# Substitutions in a nanobody designed against a Methanotrichaceae plasmid stabilization protein

The starting design was a nanobody (VHH) modelled against a plasmid stabilization protein from Methanotrichaceae, with its CDR2 lying across a largely helical face of the target.

Target sequence: MGTRFEILINKSPQKTLNKLKDKDEKVAKIISDHIIKLEDDPYTPRSGTDIDHIKGSKPPGYRLRIGAQIRVEYNINSFNQTVTITRIHLTKRRKSDYKK

Starting nanobody sequence: QVQLQESGGGLVQPGGSLRLSCAASGRIVSVNADSWFRQAPGKEREFVAVAYEVLGLSFYADSVQGRFTVSRDDAKNTVYLQMNSLKPEDTAVYYCAIYARSGGRPLRDYWGQGTQVTVSA

In silico complex, binder last:
């Protein structure tokens, strides 16, 4: 048993990634690179990112913040060691969440 | 134990095409990413292409966008790089890399030994 996680992605964030690839391929690749890295450690943020809990979510969820605008939400199932990507979005107006 | 064997390199004229193959031997349970890198003499190894299988998306370096295509044949455990409209600056040793799970082992990178591509008039 290792520390690796298998990545799964739901239909909605998959559609978001597909649209991003068409409109801004560099952003889509950045998101893809960071999603793949969750296989090694979905808990600890890497340089230039942050990870926090999504309060009130059921099941409990995590948010990977990539720079100021990119957000990747996911759940972790530690029993079968999977990370499921549940939402990908770009935000412009959530700076109050970040400053506190 | 997974081993990668590249083939299909060689000498080609500018504007020509080549298809590189990267055959994997051994038991692969799942593939997360198929990648190609290249290294020209006196330069550092650079990214060429990646296919993220779990995401169903592929990405390319700016210098090869629109000319190169990465693909996979799962039945043969083989990764391909179709190279069209080749230019002298594409001259390099090309390496494939597969991020995959084999047997009961964790996901890891597997690398080929490289194949030479030379684009010359």
């Amino acid at each position: 048993m290792g520390t690796r996680f298998e990545i799964l992605i739901n239909k909605s964030p998959q559609k978001t990634l597909n649209k991003l690839k068409d409109k801004d391929e560099k952003v889509a690749k950045i998101i893809s690179d960071h999603i793949i890295k969750l296989e090694d450690d979905p808990y600890t943020p890497r340089s230039g990112t942050d990870i926090d809990h999504i309060k009130g979510s059921k099941p409990p969820g995590y948010r990977l913040r990539i720079g100021a605008q990119i957000r990747v939400e996911y759940n972790i199932n530690s029993f079968n060691q999977t990370v499921t990507i549940t939402r990908i979005h770009l935000t412009k107006r959530r700076k109050s969440d970040y400053k506190k | 134990q997974v081993q990668l064997q590249e083939s299909g390199g060689g000498l080609v004229q500018p504007g020509g095409s080549l298809r590189l193959s990267c055959a994997a031997s051994g038991r692969i349970v799942s593939v997360n990413a198929d990648s190609w890198f290249r290294q020209a003499p006196g330069k550092e190894r650079e990214f060429v292409a990646v296919a993220y299988e779990v995401l169903g998306l592929s990405f390319y370096a700016d210098s090869v966008q629109g000319r190169f295509t990465v693909s996979r044949d799962d039945a043969k455990n083989t990764v391909y790089l179709q190279m069209n409209s080749l230019k002298p600056e594409d001259t390099a040793v090309y390496y494939c890399a597969i991020y995959a799970r084999s047997g009961g082992r964790p996901l890891r990178d597997y690398w080929g030994q490289g194949t030479q591509v030379t684009v010359s008039a």

Residues are numbered sequentially along each chain, not by an antibody scheme. In CDR2, binder V54, L55 and L57 covered a patch formed by target I7, I9, L17, K21 and S32. Binder Y52 rested on target S32, D33 and I36 and hydrogen-bonded to D33, while binder F59 lay among target K21, E25, A28, K29 and S32. At a neighbouring acidic patch, binder N32 hydrogen-bonded to target E39, and binder Y99 to E39 and D40.

All structures and binding outcomes described here were computed, and none was measured. Each variant was made from, and compared with, the incumbent, meaning the best design up to that point.

## N32->R

N32->R, in CDR1, was computed to be favorable. The asparagine had hydrogen-bonded to target E39, whereas the arginine lay against it and formed a salt bridge. Binder R101 and L107 also gained contacts with target D40. A long, positive side chain probably suited this acidic patch better, and the variant became the incumbent.

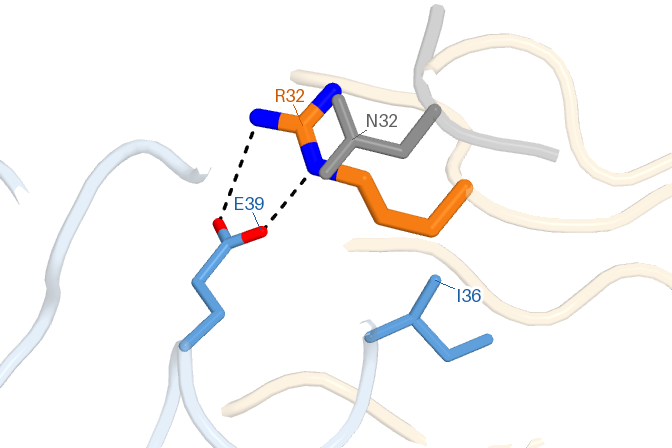
N32->R beside target I36 and E39, with the old side chain in gray, the new one in orange and target residues in blue. In every panel, a dashed line is a polar contact in that particular model; the text goes by what most predictions agree on, which may be fewer bonds.

## S58->T, R105->G and L107->P

Together, S58->T in CDR2 and R105->G and L107->P in CDR3 were computed to be neutral. Threonine kept the backbone hydrogen bond to target K21, and position 105 only grazed target R4 either way. Proline gave up most of the leucine's contact with target E39 and D40, while binder V54 reached target I36. Gains and losses may have cancelled, and the incumbent stayed.

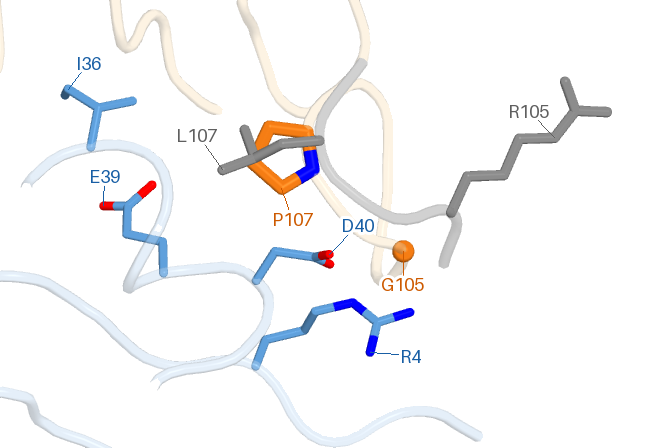
L107->P and R105->G with target R4, I36, E39 and D40.

## S30->F

The CDR1 substitution S30->F was computed to be unfavorable. Serine had only brushed target E39, and phenylalanine found no lasting partner. Binder R101 lost its salt bridges to target E39 and D40, suggesting an indirect cost from the bulky ring. The substitution was dropped.

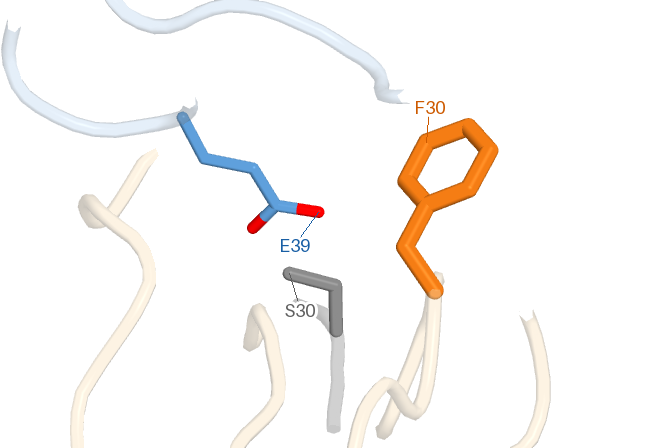
S30->F with target E39.

## G104->Y

G104->Y, in CDR3, was computed to make no appreciable difference. The glycine backbone had hydrogen-bonded to target R4, but tyrosine made no persistent contact, and binder V54 came away from target I7. Neither contact appeared decisive, and the incumbent was retained.

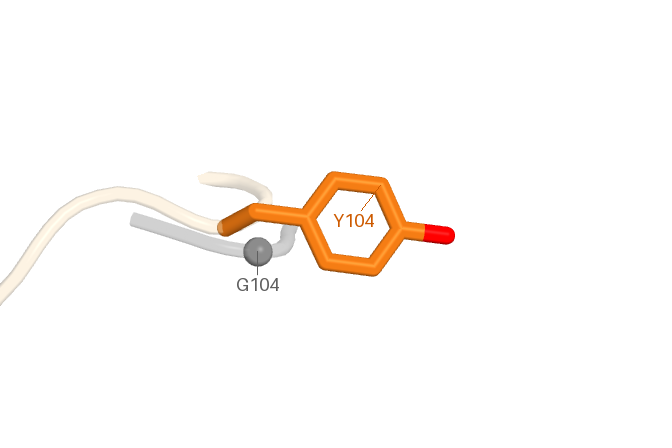
G104->Y, with no target residue near enough to be drawn.

## Y99->R

For Y99->R, in CDR3, the computed effect was favorable. In the incumbent, tyrosine had simply rested on target I36. Arginine kept that contact, hydrogen-bonded to the I36 backbone and formed salt bridges with target E39 and D40. Binder R32 also gained a hydrogen bond to the backbone of target I7, and binder R101 switched from target E39 to E6. Pairing with the acidic patch apparently outweighed the new proximity to positively charged target R4. The substitution was carried forward alongside R32.

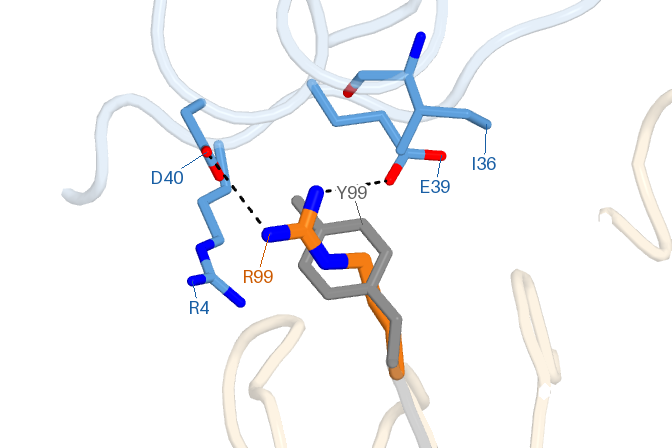
Y99->R with target R4, I36, E39 and D40, the old binder superimposed on the new pose.

## F59->L

F59->L, in CDR2, was computed to be strongly unfavorable. The phenyl ring had spanned target K21, E25, A28, K29 and S32, and with leucine the nanobody could not be placed reliably. Leucine is also hydrophobic, so the breadth and flatness of the ring were probably what mattered. F59 was kept.

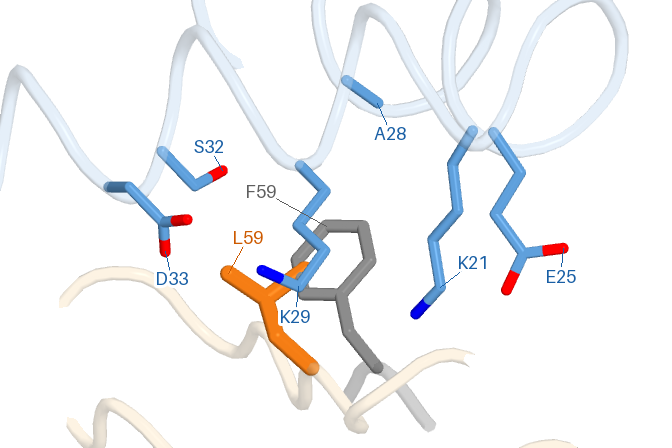
F59->L with target K21, E25, A28, K29, S32 and D33.

## R32->L, Y52->L and F59->W

Combining R32->L in CDR1 with Y52->L and F59->W in CDR2 was computed to be strongly unfavorable. Binder L32 touched target I7 and I36 but could not replace the salt bridge to E39. Binder L52 retained only target I36, losing the hydrogen bond to D33, and tryptophan covered the F59 site except for target K21. Binder R99 also lost its salt bridge to target D40. The loss of polar pairing was a plausible cause, although no substitution could be blamed alone. None was kept.

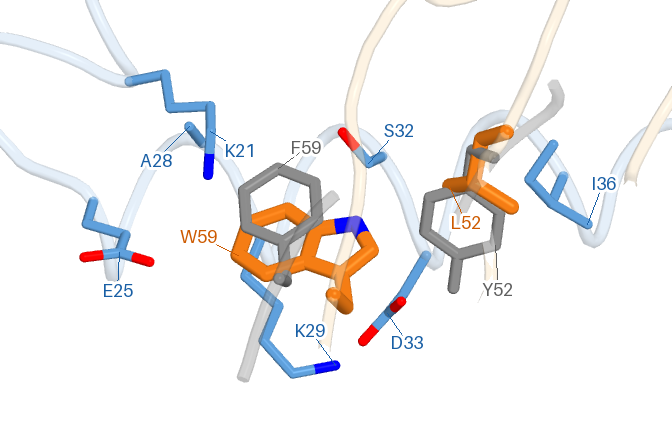
F59->W and Y52->L with target K21, E25, A28, K29, S32, D33 and I36.

## L107->Y

In CDR3, L107->Y was computed to be unfavorable. Tyrosine preserved the backbone hydrogen bond to target R4 but not the leucine's packing against R4 and E39. Binder R32, R99 and R101 lost contacts with target I7, I36 and E6, respectively, so the large ring may have unsettled these arginines. Leucine remained.

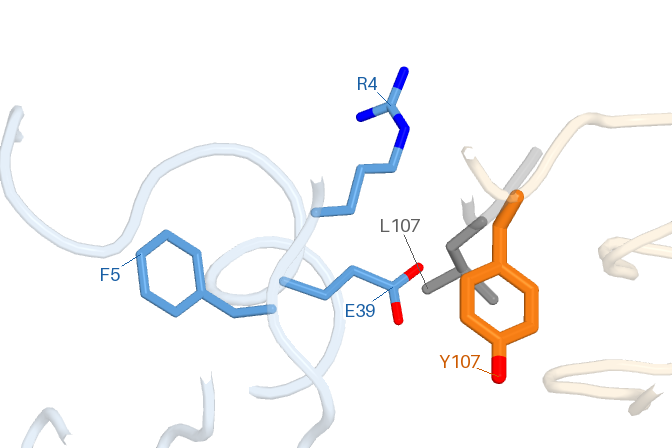
L107->Y with target R4, F5 and E39.

## E53->Y, L55->F and S58->T

The CDR2 variant carrying E53->Y, L55->F and S58->T was computed to be favorable. Phenylalanine kept the leucine's contacts with target I9, L17 and S32 and its backbone hydrogen bond to Q14, and extended to I35 and I36. Binder T58 made a backbone hydrogen bond to target K21, which the incumbent's serine had only skimmed. Position 53 had no stable contact before or after. Fuller coverage of the hydrophobic patch was a likely contributor, but the substitutions were not separated, and all three entered the new incumbent.

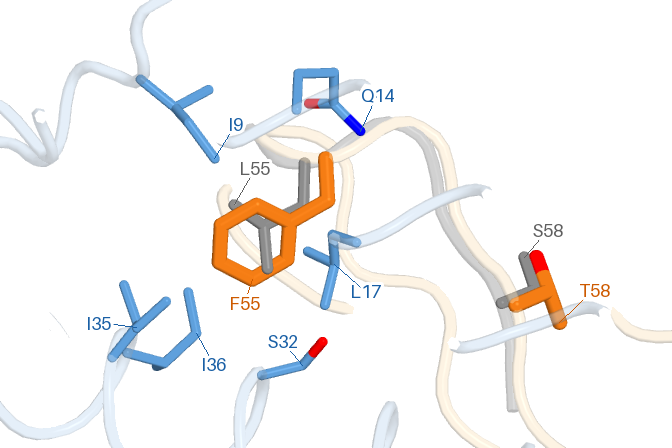
L55->F and S58->T with target I9, Q14, L17, S32, I35 and I36.

## R32->Y, F55->S and F59->L

R32->Y, F55->S and F59->L were computed to be highly unfavorable as a set. No dependable binding geometry emerged. The variant removed the CDR1 charge paired with target E6 and E39 and shrank both CDR2 phenylalanines. F59->L had already been very costly alone, so the share of the others was unclear. The incumbent stood.

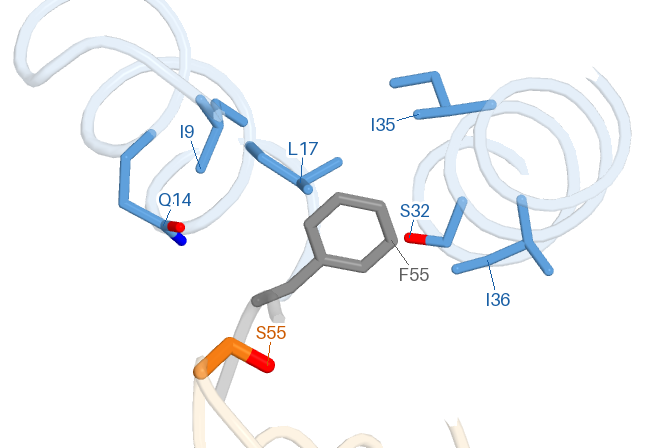
F55->S with target I9, Q14, L17, S32, I35 and I36, the variant superimposed on the earlier design's pose.

## L57->R

The computed effect of L57->R, in CDR2, was strongly unfavorable. Leucine had lain against target L17 and K21, whereas the arginine variant had no well-defined position on the target. A positive charge probably fitted poorly between a hydrophobic side chain and a lysine. The variant was discarded.

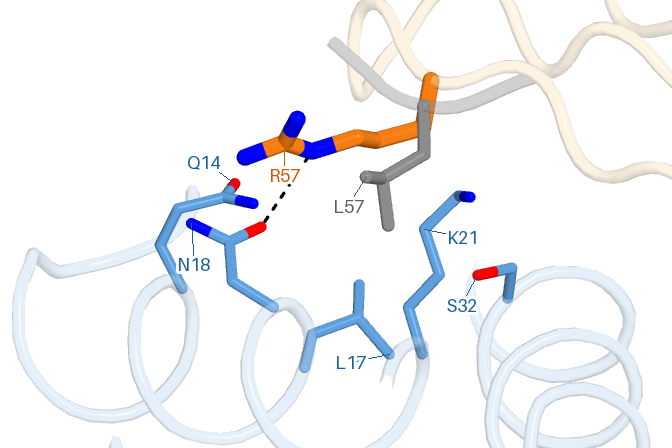
L57->R with target Q14, L17, N18, K21 and S32.

## Y52->K

Y52->K, in CDR2, was computed to be strongly unfavorable. Lysine still touched target S32 and I36, hydrogen-bonded to S32 and replaced the tyrosine's hydrogen bond to D33 with a salt bridge. Packing against D33 disappeared, and binder F59 lost contact with target S32. These changes did not readily explain so large a penalty, though the rigid ring may have supported the surrounding packing. Y52 was retained.

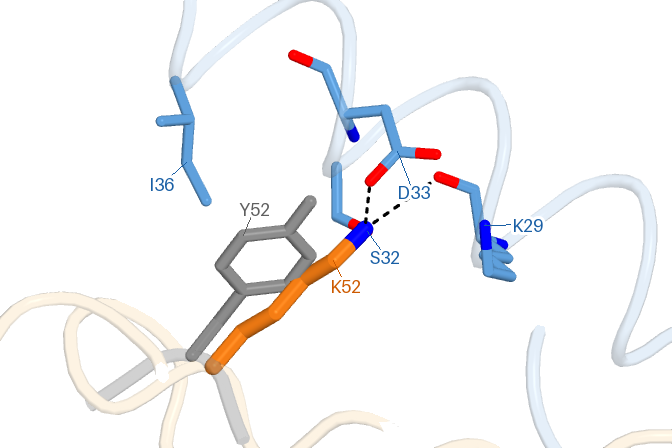
Y52->K with target K29, S32, D33 and I36.

## L107->K

The CDR3 substitution L107->K was computed to be neutral. Like leucine, lysine rested on target E39, and it added a salt bridge with target E6 and backbone-mediated hydrogen bonds with R4 and F5. The cost of removing water from these groups may have offset the new bonds. The incumbent was unchanged.

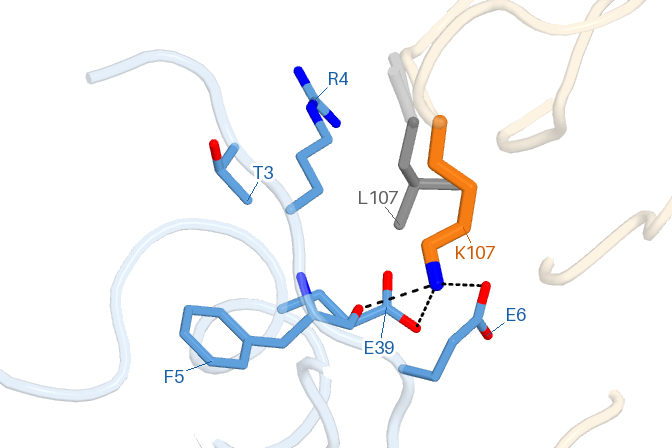
L107->K with target T3, R4, F5, E6 and E39.

## R32->K, Y52->L and L57->M

Taken together, R32->K in CDR1 and Y52->L and L57->M in CDR2 were computed to be unfavorable. Lysine kept the salt bridge to target E6 but lacked the arginine's links to E39 and the I7 backbone. Binder L52 again lost target S32 and D33, while methionine kept target L17 and K21 and added N18. Binder R99 lost its contacts with target I36 and D40. The thinner polar network may have been responsible, but the individual effects were unresolved, and the variant was set aside.

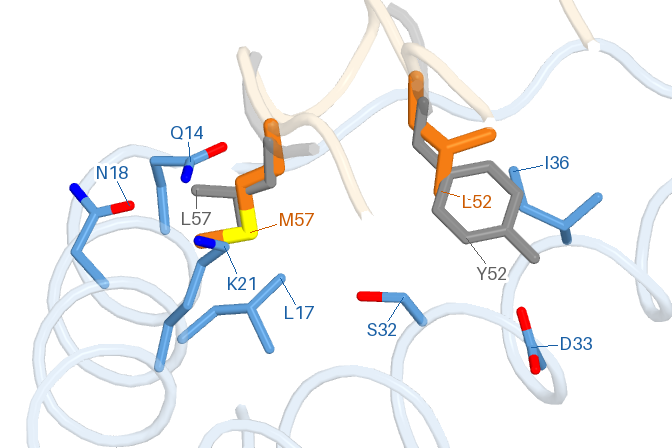
L57->M and Y52->L with target Q14, L17, N18, K21, S32, D33 and I36.

## F55->D

F55->D, in CDR2, was computed to be highly unfavorable. The ring had sat among target I9, L17, I35 and I36, and aspartate left the complex without a reliable arrangement. Burying a short, charged side chain among such nonpolar residues would be expected to weaken binding. F55 stayed.

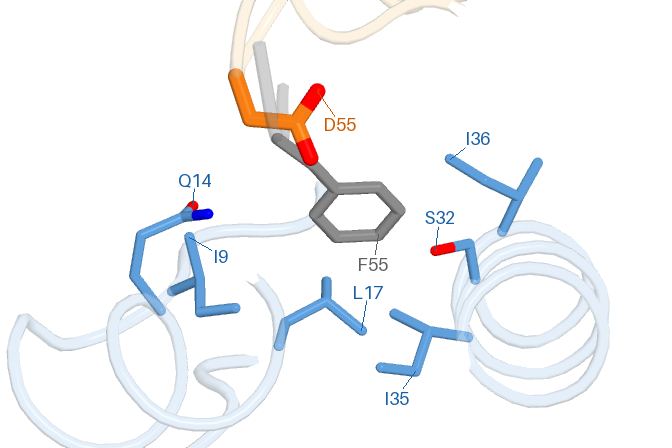
F55->D with target I9, Q14, L17, S32, I35 and I36, the variant overlaid on the earlier design's pose.

## L107->M

With L107->M, in CDR3, the computed outcome was essentially unchanged. Methionine made only glancing contact with target E39, where leucine had packed, suggesting that this packing contributed little. The substitution was not adopted.

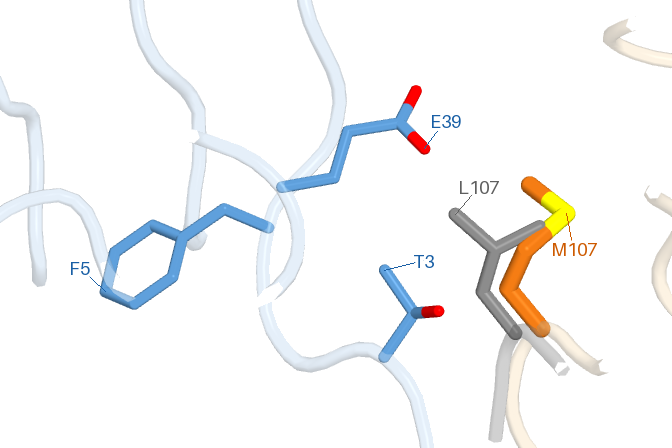
L107->M with target T3, F5 and E39.

## R32->Q, Y52->K and F59->I

The combination of R32->Q, Y52->K and F59->I was computed to be strongly unfavorable. Its placement was too uncertain to assign new contacts. It removed the CDR1 charge facing target E6 and E39 and the CDR2 rings flanking target S32. Y52->K alone had carried a large penalty, so the other effects could not be distinguished. The incumbent was kept.

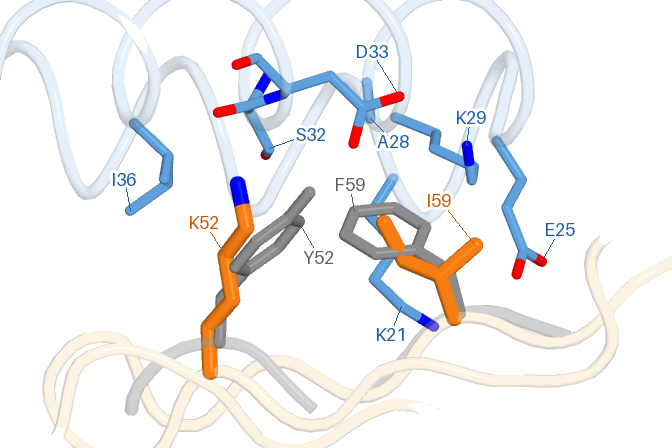
F59->I and Y52->K with target K21, E25, A28, K29, S32, D33 and I36, the variant overlaid on the earlier design's pose.

## V54->I

V54->I, in CDR2, was computed to be neutral. Both side chains lay against target I7, and the extra carbon found no new partner. Binder R101 regained a salt bridge with target E6 without evident benefit, and valine remained.

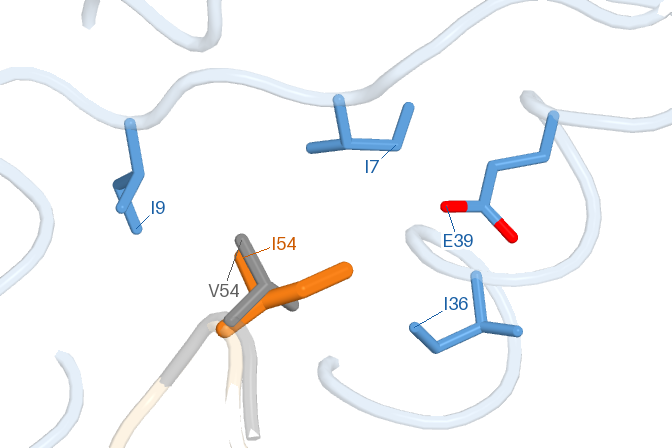
V54->I with target I7, I9, I36 and E39.

## The design with N32->R, E53->Y, L55->F, S58->T and Y99->R

The best design overall carried these five substitutions. It was computed to be far more favorable than the starting design, and its interface was predicted with confidence.

Final nanobody sequence: QVQLQESGGGLVQPGGSLRLSCAASGRIVSVRADSWFRQAPGKEREFVAVAYYVFGLTFYADSVQGRFTVSRDDAKNTVYLQMNSLKPEDTAVYYCAIRARSGGRPLRDYWGQGTQVTVSA

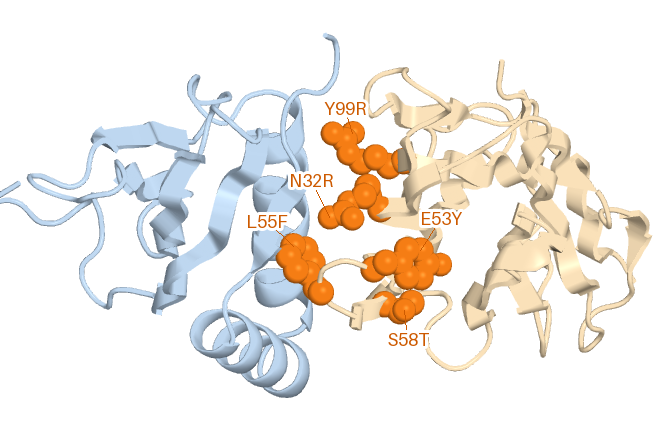
The whole final complex, with the target in pale blue, the binder in pale orange and side chains that differ from the start as orange spheres.

Against this target, the predictions favored an aromatic, hydrophobic CDR2 on the helical face. Binder F55 covered target I9, L17, I35 and I36, binder L57 met target L17 and K21, and binder F59 lay over target A28 and K29. Binder Y52 supplied both a ring for packing and a hydrogen bond to target D33. Beside this core, the predictions favored arginine at binder position 32, paired with target E6 and E39, and at binder position 99, paired with target E39 and D40.

The predictions disfavored the charged residues tried at binder positions 52, 55 and 57, smaller aliphatic residues at 59, and bulky rings at 30 and 107. Binder position 107 otherwise tolerated varied side chains, and added salt bridges were not enough by themselves to improve predicted binding. The favored arrangement kept positive charge at the target's acidic patch and left the uncharged CDR2 packing intact.